The site considered here lies on VapC9 PIN-like domain-containing protein, an archaeal target, and it poses a mixed chemical problem. Its centre is greasy: L62, L63 and L66 lie along one helix, with I23 and L29 nearby. Around them stand acids (D24, D30, D53, E57, D65), two arginines (R59, R70) and two serines (S56, S69), while the loop residues G26 and L27 and the glycines G60 and G61 offer backbone groups for hydrogen bonding. A binder must cover the leucines without leaving the charged and polar rim unsatisfied.

The structures and the changes in binding described here are all computed by models; none has been measured.

Target sequence: MGPSRADPMVSVLVDACGWVSLIDAGLNLDISLNEVVGMADLKITAGVKGELDALSETRGGLLLDLLYSRSEVIDSEHGHTDDALLALATQNRWPVLTVDRVLKKRLVESGCSYIEVTSGPSLRMVEA

The binder is an antibody Fv, with a heavy chain (HC) and a light chain (LC), each numbered sequentially from its first residue.

Starting Fv, the first parent: VH: EVQLLESGGDLIQPGGSLRLSCAASGVTSDGHIMSWVRQAPGKGLEWVSIIPPFVNPRYADSVKGRFTISRDNSKNTLYLQMHSLRAEDTAVYYCARHDLRSDAFVWGKGTTVTVSS VL: DIVMTQSPSFLSASVGDRVTITCRASQGIYKNLAWYQQKPGKAPKLLIQAASTLQSGVPSRFSGSGSGTEFTLTISSLQPEDFATYYCQQQRNFSLTFGQGTKVEIK

Predicted structure:
């Protein structure tokens, strides 16, 4: 029997550095996310989208267009990208895909979960 | 090194159907984008369709509703199913592969489709 | 779709000439632009990625520049093997549109 498709989707906020790290590690997006959260619904802020657009000069636009095609851009009242991610994670109890040590610490201090890229490589959920 | 080999090109009448295949060898990852690009005789390059990993395929307006791109990762093979063929679909069809991790971009040698009465 | 416009469409030049080909995008594409060389009966060959990154095995006489909407390919001293058709391609999004091509012929 294949796995159930009835499980609820988990919304995941995606930080720019988390996306880049996942791709640089050569991870399969769907398989890796499914192993840690099941079916995932990806969300990025306008700030994260702006950071990714700026990175396209060094990382290639097709890589970034993949994330854009797979995600929903959501609004935030915060100007700073990390503040926006923290606020949305706190309000909605959504995990954040990130490798930023400062953001990870802030998330944990606020009772929020994050998903990180390990050296294995793999994804790992760190629950609050 | 990834190598791509297209097949399935043929001479066919307008309104007919044809399926192109692109076999990949030397593949080392699943994180890749596959596409079809065509070139009509004496004309420039025209993208036809693209299938990224894990999102819906995209099509040029000139082929929407008539062509379907698909892939079988277990066989490392890309397909282009073509229906309702027209004279303007006459071209050499290339497959191309873009490895998202290495940013490598590889083209096949092409297969010729001729749509003629 | 992002429309890519090349100029000139046709260029006649002599061995040793400096050749410049321009590609314009209908909207900003950062540096997400590739240049290809194609000889008759052959698949396109990637010369330059990301507007200016020369690919392995491509002679140093080839260079690319630009960002945003305006891009150039330059051949500093044209050689006999450089007579070919050149294409730009935007790689900003999945529509992957090409310029119409520039044919470089012997004067």
């Amino acid at each position: 029997m294949g796995p159930s498709r009835a499980d609820p989707m988990v919304s995941v906020l995606v930080d720019a550095c988390g996306w880049v790290s996942l791709i640089d590690a050569g991870l399969n997006l769907d398989i890796s996310l499914n192993e840690v959260v099941g079916m995932a619904d990806l969300k990025i802020t306008a700030g994260v989208k702006g950071e990714l657009d700026a990175l396209s000069e060094t990382r290639g636009g097709l890589l970034l267009d993949l994330l854009y095609s797979r995600s929903e851009v959501i609004d935030s009242e915060h100007g700073h990208t990390d503040d926006a991610l923290l606020a949305l994670a706190t309000q909605n109890r959504w995990p954040v895909l990130t490798v930023d040590r400062v953001l990870k610490k802030r998330l944990v201090e606020s009772g929020c979960s994050y998903i990180e890229v390990t050296s294995g490589p793999s994804l790992r959920m760190v629950e609050a | 090194e990834v190598q791509l080999l297209e097949s399935g090109g043929d001479l066919i009448q307008p309104g007919g159907s044809l399926r192109l295949s692109c076999a990949a060898s030397g593949v080392t990852s699943d994180g890749h984008i596959m596409s079809w690009v065509r070139q009509a005789p004496g004309k420039g390059l025209e993208w036809v369709s693209i299938i990224p990993p894990f999102v819906n395929p995209r099509y040029a307006d000139s082929v929407k509703g008539r062509f379907t791109i698909s892939r079988d990762n277990s066989k490392n093979t890309l397909y282009l199913q073509m229906h309702s063929l027209r004279a303007e679909d006459t071209a050499v069809y290339y497959c191309a592969r873009h490895d998202l991790r290495s940013d490598a971009f590889v083209w096949g040698k092409g297969t010729t489709v001729t749509v003629s009465s | 779709d992002i429309v890519m416009t090349q100029s000139p469409s046709f260029l006649s030049a002599s061995v040793g000439d400096r050749v410049t080909i321009t590609c314009r995008a209908s909207q900003g594409i950062y540096k997400n632009l590739a240049w290809y060389q194609q000889k008759p009966g052959k698949a396109p060959k990637l010369l330059i990625q990301a507007a200016s990154t020369l690919q392995s095995g491509v002679p140093s006489r080839f260079s690319g520049s630009g960002s945003g909407t305006e891009f150039t390919l330059t051949i500093s001293s044209l050689q006999p093997e450089d007579f070919a058709t050149y294409y730009c391609q935007q790689q900003r999004n999945f529509s992957l549109t090409f310029g119409q091509g520039t044919k470089v012929e012997i004067k």

In the modelled starting complex, HC I33, HC H98 and LC L96 rest against target L62, HC P53 and HC V55 cover target L66, and LC F94 spans both leucines. At the rim, LC R92 forms a salt bridge with target D53, and LC N32 hydrogen-bonds to target S56.

The first mutant combines HC H98I, HC L100M and LC F94R. In the parent, HC H98 contacts target L62, HC L100 contacts target L63, and LC F94 covers target L62, D65 and L66 while its backbone hydrogen-bonds to D65. With these three swaps in place, the binder is predicted to match the parent, which therefore stands. HC I98 and HC M100 keep their leucine contacts. LC R94 gives up both leucines but gains a salt bridge with target D65, and this charge pairing may offset the lost nonpolar contact.

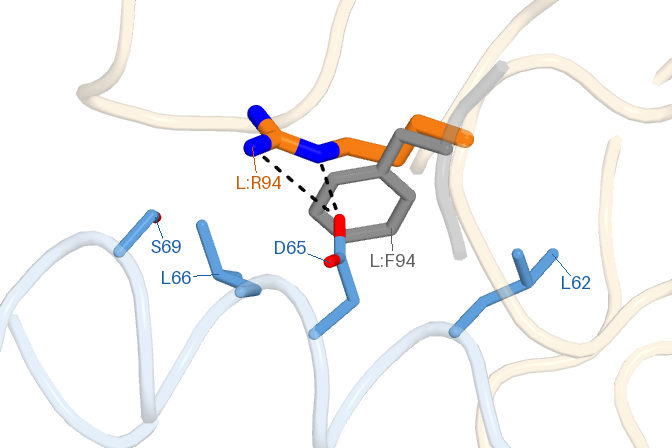
LC F94R beside target L62, D65, L66 and S69, with the old side chain in gray, the new one in orange and the target's residues in blue. Here and below, any dashes link polar atoms that lie close in one sampled model; only those that persist from model to model count as bonds in the text.

The next mutant carries HC D30Y, LC Y30L and LC N32H. HC D30 only grazes target N28; LC Y30 lies against target D53 and E57; LC N32 hydrogen-bonds to both the side chain and the backbone of target S56. With the three swaps introduced, the predicted affinity of the binder for the target falls, and the parent is kept. The model does not place any of the three new side chains with confidence, so the contacts cannot say which swap is responsible.

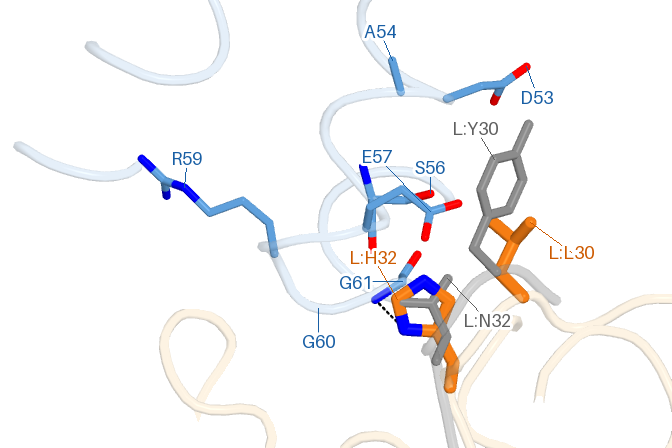
LC Y30L and LC N32H near target D53, S56, E57 and G61.

HC G31N is a single swap in CDR-H1. Glycine has no side chain to offer, and HC G31 makes no steady contact with the target. In terms of binding, G31N is predicted to be an improvement over the parent, and it is carried forward. HC N31 hydrogen-bonds to the backbone of target L27. A polar amide probably suits this loop, where glycine leaves the backbone unanswered. Nearby, the backbone of HC F54 also gains a hydrogen bond to target R70.

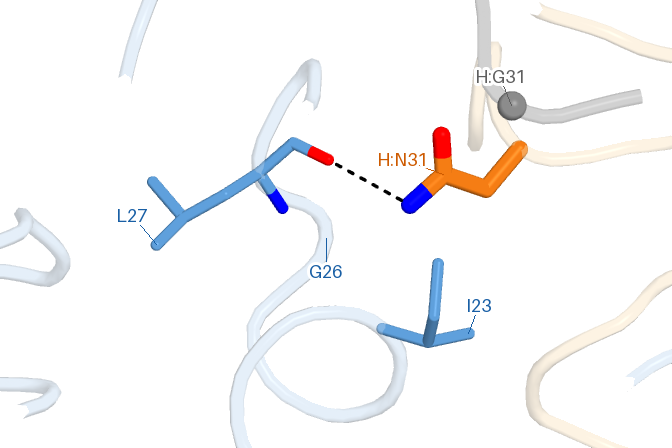
HC G31N at the target loop, with I23, G26 and L27 drawn.

On this new parent, four swaps arrive together: HC I33L, HC V55Y, HC R101N and LC A50G. HC I33 rests on target L62; HC V55 touches target L66, S69 and R70; HC R101 lies against target D24 and hydrogen-bonds to its backbone; LC A50 scarcely meets target E57. As long as these swaps are included, the binder is expected to underperform the parent by a wide margin, so all four are dropped. HC L33 now only brushes L62, HC Y55 loses L66 but keeps S69 and R70, and HC N101 is left with glancing contacts. The shorter, uncharged asparagine probably cannot replace arginine's reach, though the loss cannot be assigned to it alone.

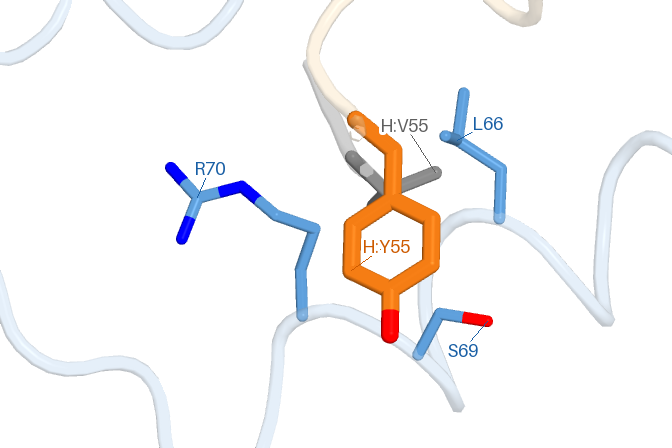
HC V55Y beside target L66, S69 and R70.

Another four-swap mutant brings HC S29F, HC F54W, HC R58Y and HC H98Y. HC S29 has no steady target contact; HC F54 covers target N28, L29 and L66; HC R58 hydrogen-bonds to target S69; HC H98 sits on target L62. Set against the parent, the mutant is predicted to be better, and it becomes the new parent. HC W54 now reaches I23 and D30 as well as N28, L29 and L66, and hydrogen-bonds to N28. HC Y58 keeps the bond to S69, HC Y98 keeps L62, and HC F29 still touches nothing steadily. The broader aromatic surface of tryptophan is a plausible contributor, but the four swaps are not separated.

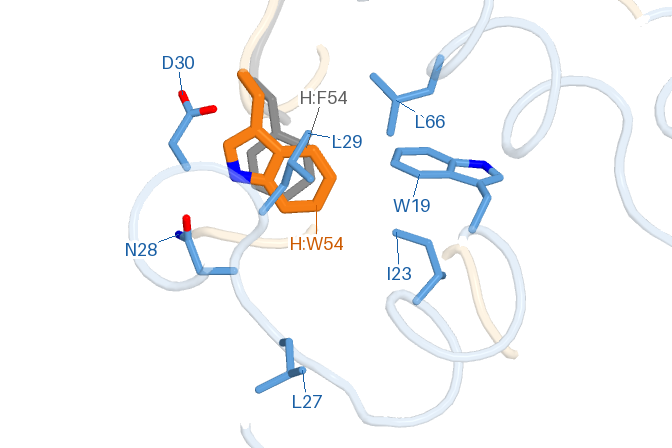
HC F54W among target W19, I23, N28, L29, D30 and L66.

The following mutant joins HC P53K, HC Y98N, HC R101V and LC N93Q. HC P53 covers target L66, HC Y98 covers target L62, HC R101 lies along target I23 and D24, and LC N93 has only marginal contact with L62 and D65. With these swaps in place, the binder is predicted to underperform the parent badly, and the parent is retained. The model finds no reliable placement for the new side chains. One likely factor is that small, polar asparagine is a poor partner for L62, but the combination hides each swap's share.

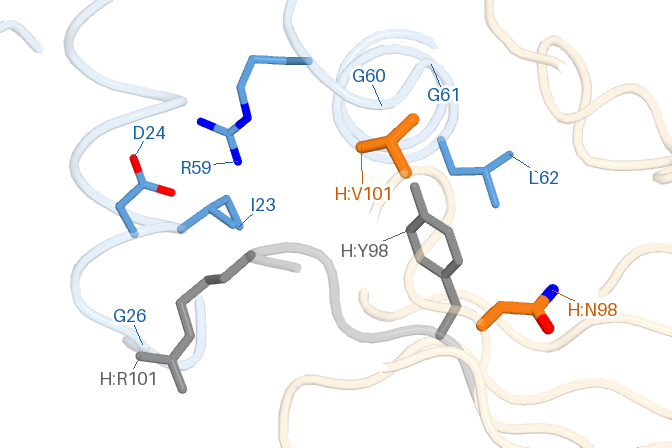
HC Y98N and HC R101V, laid onto the parent's pose, near target I23, D24, G26 and L62.

HC D30Y now returns alone. In the parent, HC D30 still only skims target N28. With D30Y introduced, the predicted affinity of the binder for the target holds roughly steady, and the swap is not adopted. HC Y30 hydrogen-bonds to the backbone of target G26 and lies against N28, while LC Y30 loses its contact with target S56. The contacts do not explain why the apparent additions bring no predicted gain.

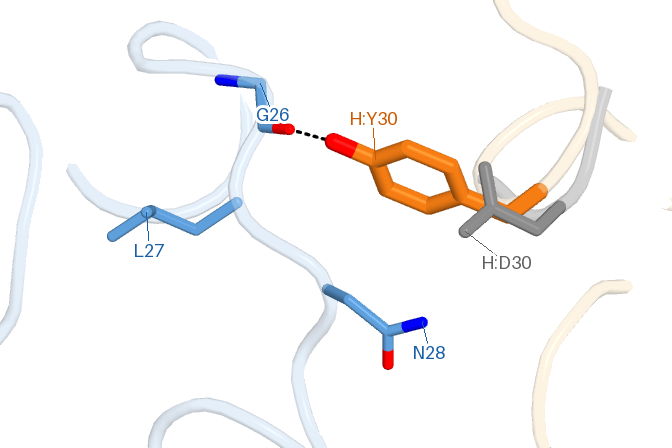
HC D30Y beside target G26, L27 and N28.

HC P53L is also tested alone, at the position where proline covers target L66. In terms of binding, P53L is predicted to be a large step backward from the parent, and proline stays. The new leucine has no dependable modelled position. Since leucine is nonpolar too, greasiness alone cannot be what this position needs; proline's rigidity may matter.

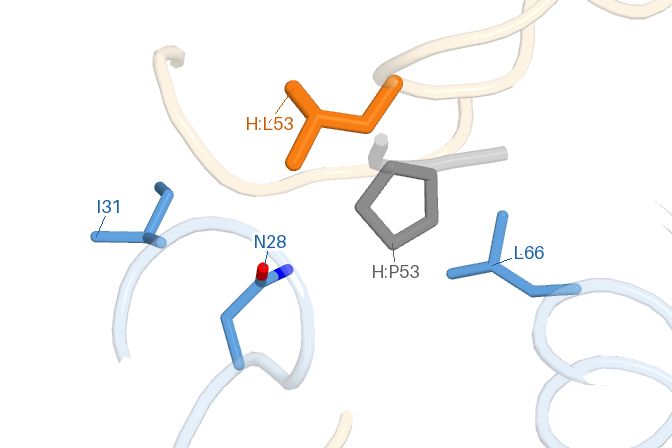
HC P53L near target N28, I31 and L66.

Three light-chain swaps come next: LC N32S, LC F94H and LC L96Y. In the current parent, LC N32 hydrogen-bonds to the backbone of target G61, LC F94 covers target L62, D65 and L66 with a backbone hydrogen bond to D65, and LC L96 rests on L62. As long as these swaps are included, the binder is expected to fall far short of the parent, which remains in place. None of the replacements is modelled with confidence. Histidine is more polar than phenylalanine and may cover the leucines less well, but the swaps cannot be told apart.

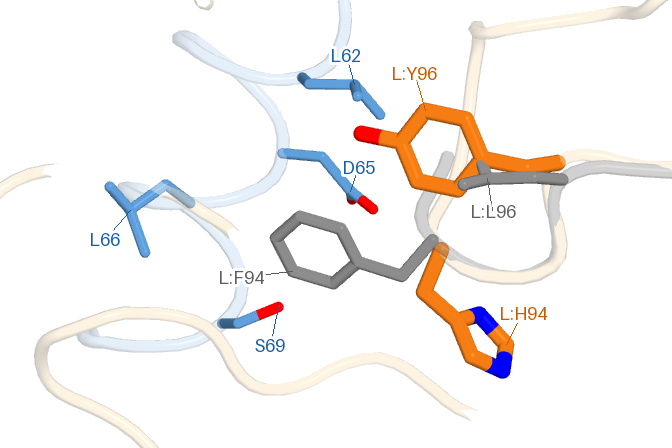
LC F94H and LC L96Y, laid onto the parent's pose, with target L62, D65, L66 and S69.

A second light-chain set combines LC Y30R, LC F94W and LC L96I. LC Y30 lies against target D53, S56 and E57; LC F94 and LC L96 hold the leucine contacts just described. Set against the parent, this mutant is predicted to be far worse, and it is discarded. LC R30 does form a salt bridge with D53, and LC W94 still covers L62, D65 and L66, but the backbone hydrogen bond to D65 disappears and LC I96 hardly meets L62. Because LC R92 already pairs with D53 in the parent, a second positive charge there may add little.

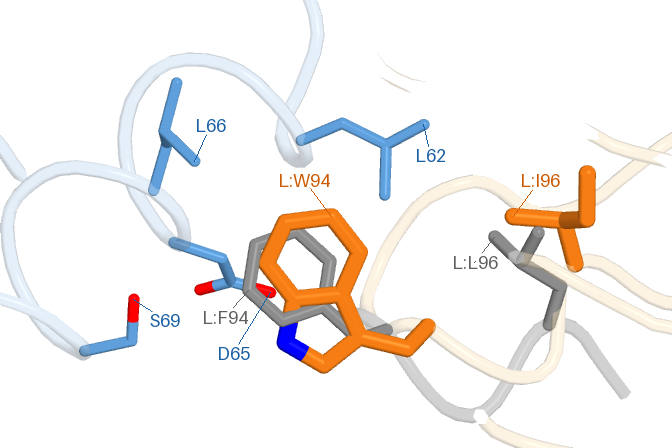
LC F94W and LC L96I around target L62, D65 and L66.

The next combination is HC R101Y, HC F105W and LC N93W. HC R101 lies along target I23 and D24, HC F105 contacts target L62, and LC N93 has slight contact with L62 and D65. With these swaps in place, the binder is predicted to underperform the parent, and none is kept. HC Y101 retains I23 and D24 and hydrogen-bonds to the backbone of I23 and G26, and LC W93 gains D65. Against that, HC W105 has little hold on L62, and HC D103 loses its hydrogen bond to the backbone of target G60. The larger tryptophan may fit poorly at HC position 105.

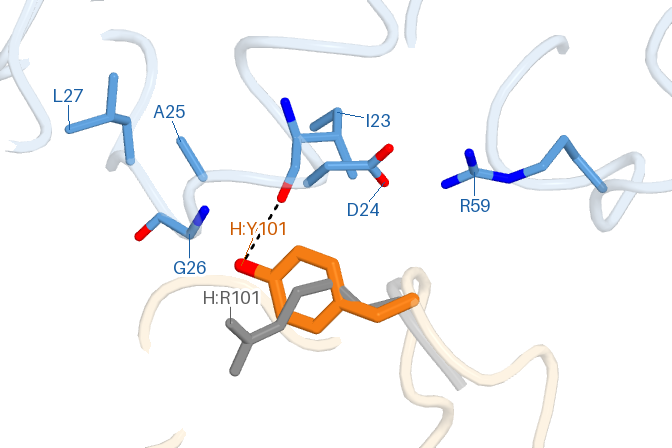
HC R101Y near target I23, D24, G26 and R59.

HC L100Y, HC F105Q, LC Y30R and LC N32P then appear together. HC L100 touches target I23, L63 and L66, and its backbone hydrogen-bonds to target R59; HC F105 meets target L62; LC Y30 lies on D53, S56 and E57; LC N32 hydrogen-bonds to the backbone of G61. With the four introduced, the predicted affinity of the binder for the target drops sharply, and the parent is unchanged. No new side chain has a trustworthy position. Proline's side chain cannot hydrogen-bond as asparagine's does, which may be part of the loss.

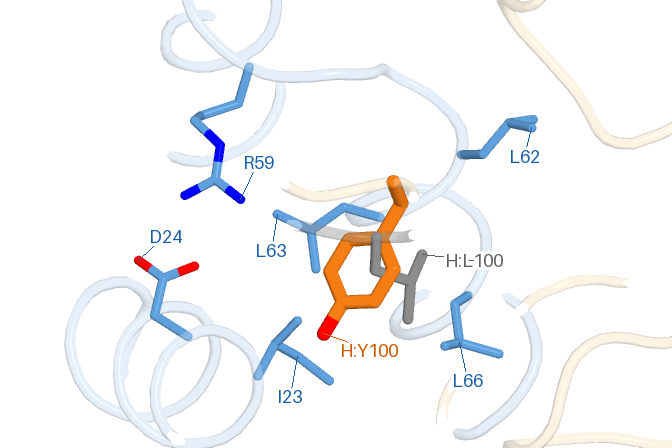
HC L100Y, laid onto the parent's pose, near target I23, R59, L63 and L66.

Another mutant pairs HC Y58T and HC R101K with LC F94Y. HC Y58 hydrogen-bonds to target S69, HC R101 lies on I23 and D24, and LC F94 covers L62, D65 and L66. In terms of binding, the trio is predicted to be a large step backward from the parent, so it is set aside. HC T58 loses the target altogether, probably because threonine is too short. HC K101 keeps D24, with a hydrogen bond to its backbone, but leaves I23. LC Y94 gains hydrogen bonds to the backbone of L62 and L66, yet the salt bridge between LC R92 and D53 is lost.

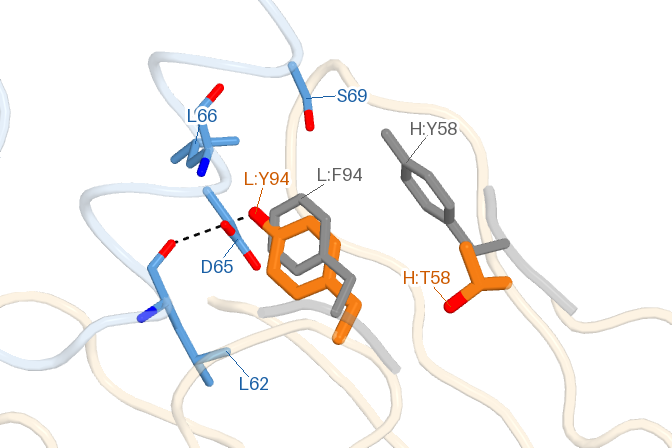
HC Y58T and LC F94Y around target L62, D65, L66 and S69.

The next mutant brings HC M34L, HC N56K and HC D103E. HC M34 and HC N56 make no steady target contact, while HC D103 hydrogen-bonds to the backbone of target G60. As long as these swaps are included, the binder is expected to outbind the parent, and all three are carried forward. HC E103 keeps the bond to G60 and adds a salt bridge with target R59. The longer acid probably reaches this opposite charge more readily. HC L34 and HC K56 remain without steady contacts, so any role they have is unexplained.

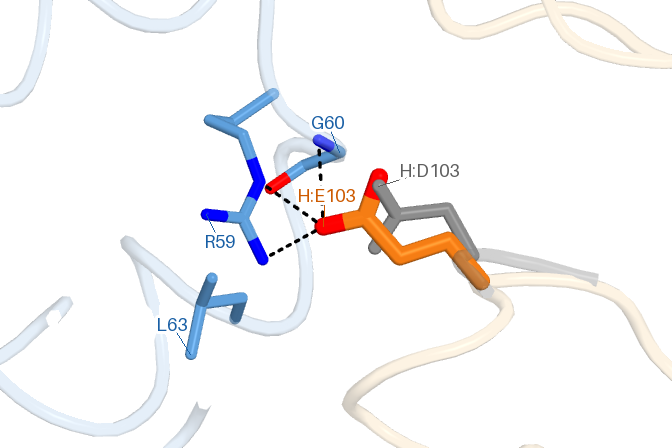
HC D103E beside target R59, G60 and L63.

On that parent, HC S102T and HC A104I are joined by LC N32D. Neither HC residue has a steady target contact, and LC N32 hydrogen-bonds to the backbone of target G61. Set against the parent, the mutant is predicted to be better, and its swaps are adopted. LC D32 keeps the bond to G61 and also rests on G60, while LC R92 gains a hydrogen bond to target S56. These added polar contacts may help, but HC T102 and HC I104 still touch nothing steadily, and their share is unknown.

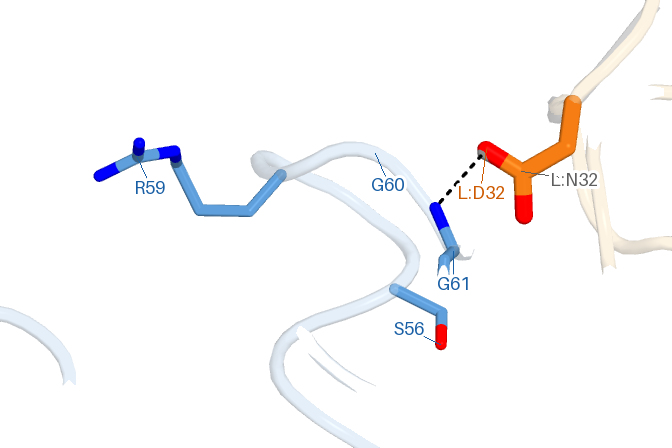
LC N32D near target S56, R59, G60 and G61.

This last mutant is the best design overall, and it is predicted to bind far better than the starting Fv. It carries HC S29F, G31N, M34L, F54W, N56K, R58Y, H98Y, S102T, D103E and A104I, together with LC N32D.

Best design: VH: EVQLLESGGDLIQPGGSLRLSCAASGVTFDNHILSWVRQAPGKGLEWVSIIPPWVKPYYADSVKGRFTISRDNSKNTLYLQMHSLRAEDTAVYYCARYDLRTEIFVWGKGTTVTVSS VL: DIVMTQSPSFLSASVGDRVTITCRASQGIYKDLAWYQQKPGKAPKLLIQAASTLQSGVPSRFSGSGSGTEFTLTISSLQPEDFATYYCQQQRNFSLTFGQGTKVEIK

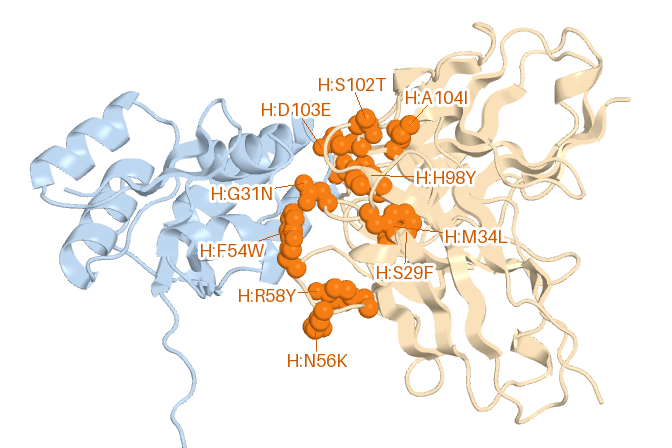
The whole final complex, with the target in pale blue, the binder in pale orange and the side chains that differ from the start as orange spheres.

What the predictions favor is a nonpolar centre with a precise polar rim. Target L62 and L66 are met by HC I33, P53, V55, Y98, L100 and F105 and by LC F94 and L96. HC position 53 gives the clearest warning: leucine alone is predicted to cost a great deal, so proline should stay. HC position 98 seems more tolerant, since histidine, isoleucine and tyrosine all hold L62, whereas asparagine appears only in a much weaker combination. At HC position 54, tryptophan offers wide aromatic cover, though its benefit was never isolated.

At the rim, HC N31 has the best-supported role, because asparagine improves the prediction on its own by reaching loop backbone. HC position 58 needs a side chain long enough to hydrogen-bond with target S69, as arginine and tyrosine both do. Glutamate at HC position 103 suits target R59, and aspartate or asparagine at LC position 32 can reach the backbone of G61. LC R92 is worth preserving for its salt bridge with D53.

Some cautions rest on combined swaps and stay provisional. Every replacement of HC R101 (asparagine, valine, tyrosine, lysine) falls in a weaker mutant, as does every replacement of LC Y30 or LC L96. At LC position 94, phenylalanine is the safest choice: arginine is tolerated once, with a salt bridge to D65, while histidine, tryptophan and tyrosine appear only in much weaker company. Extra contacts are no guarantee either, as HC D30Y shows by adding some without any predicted gain.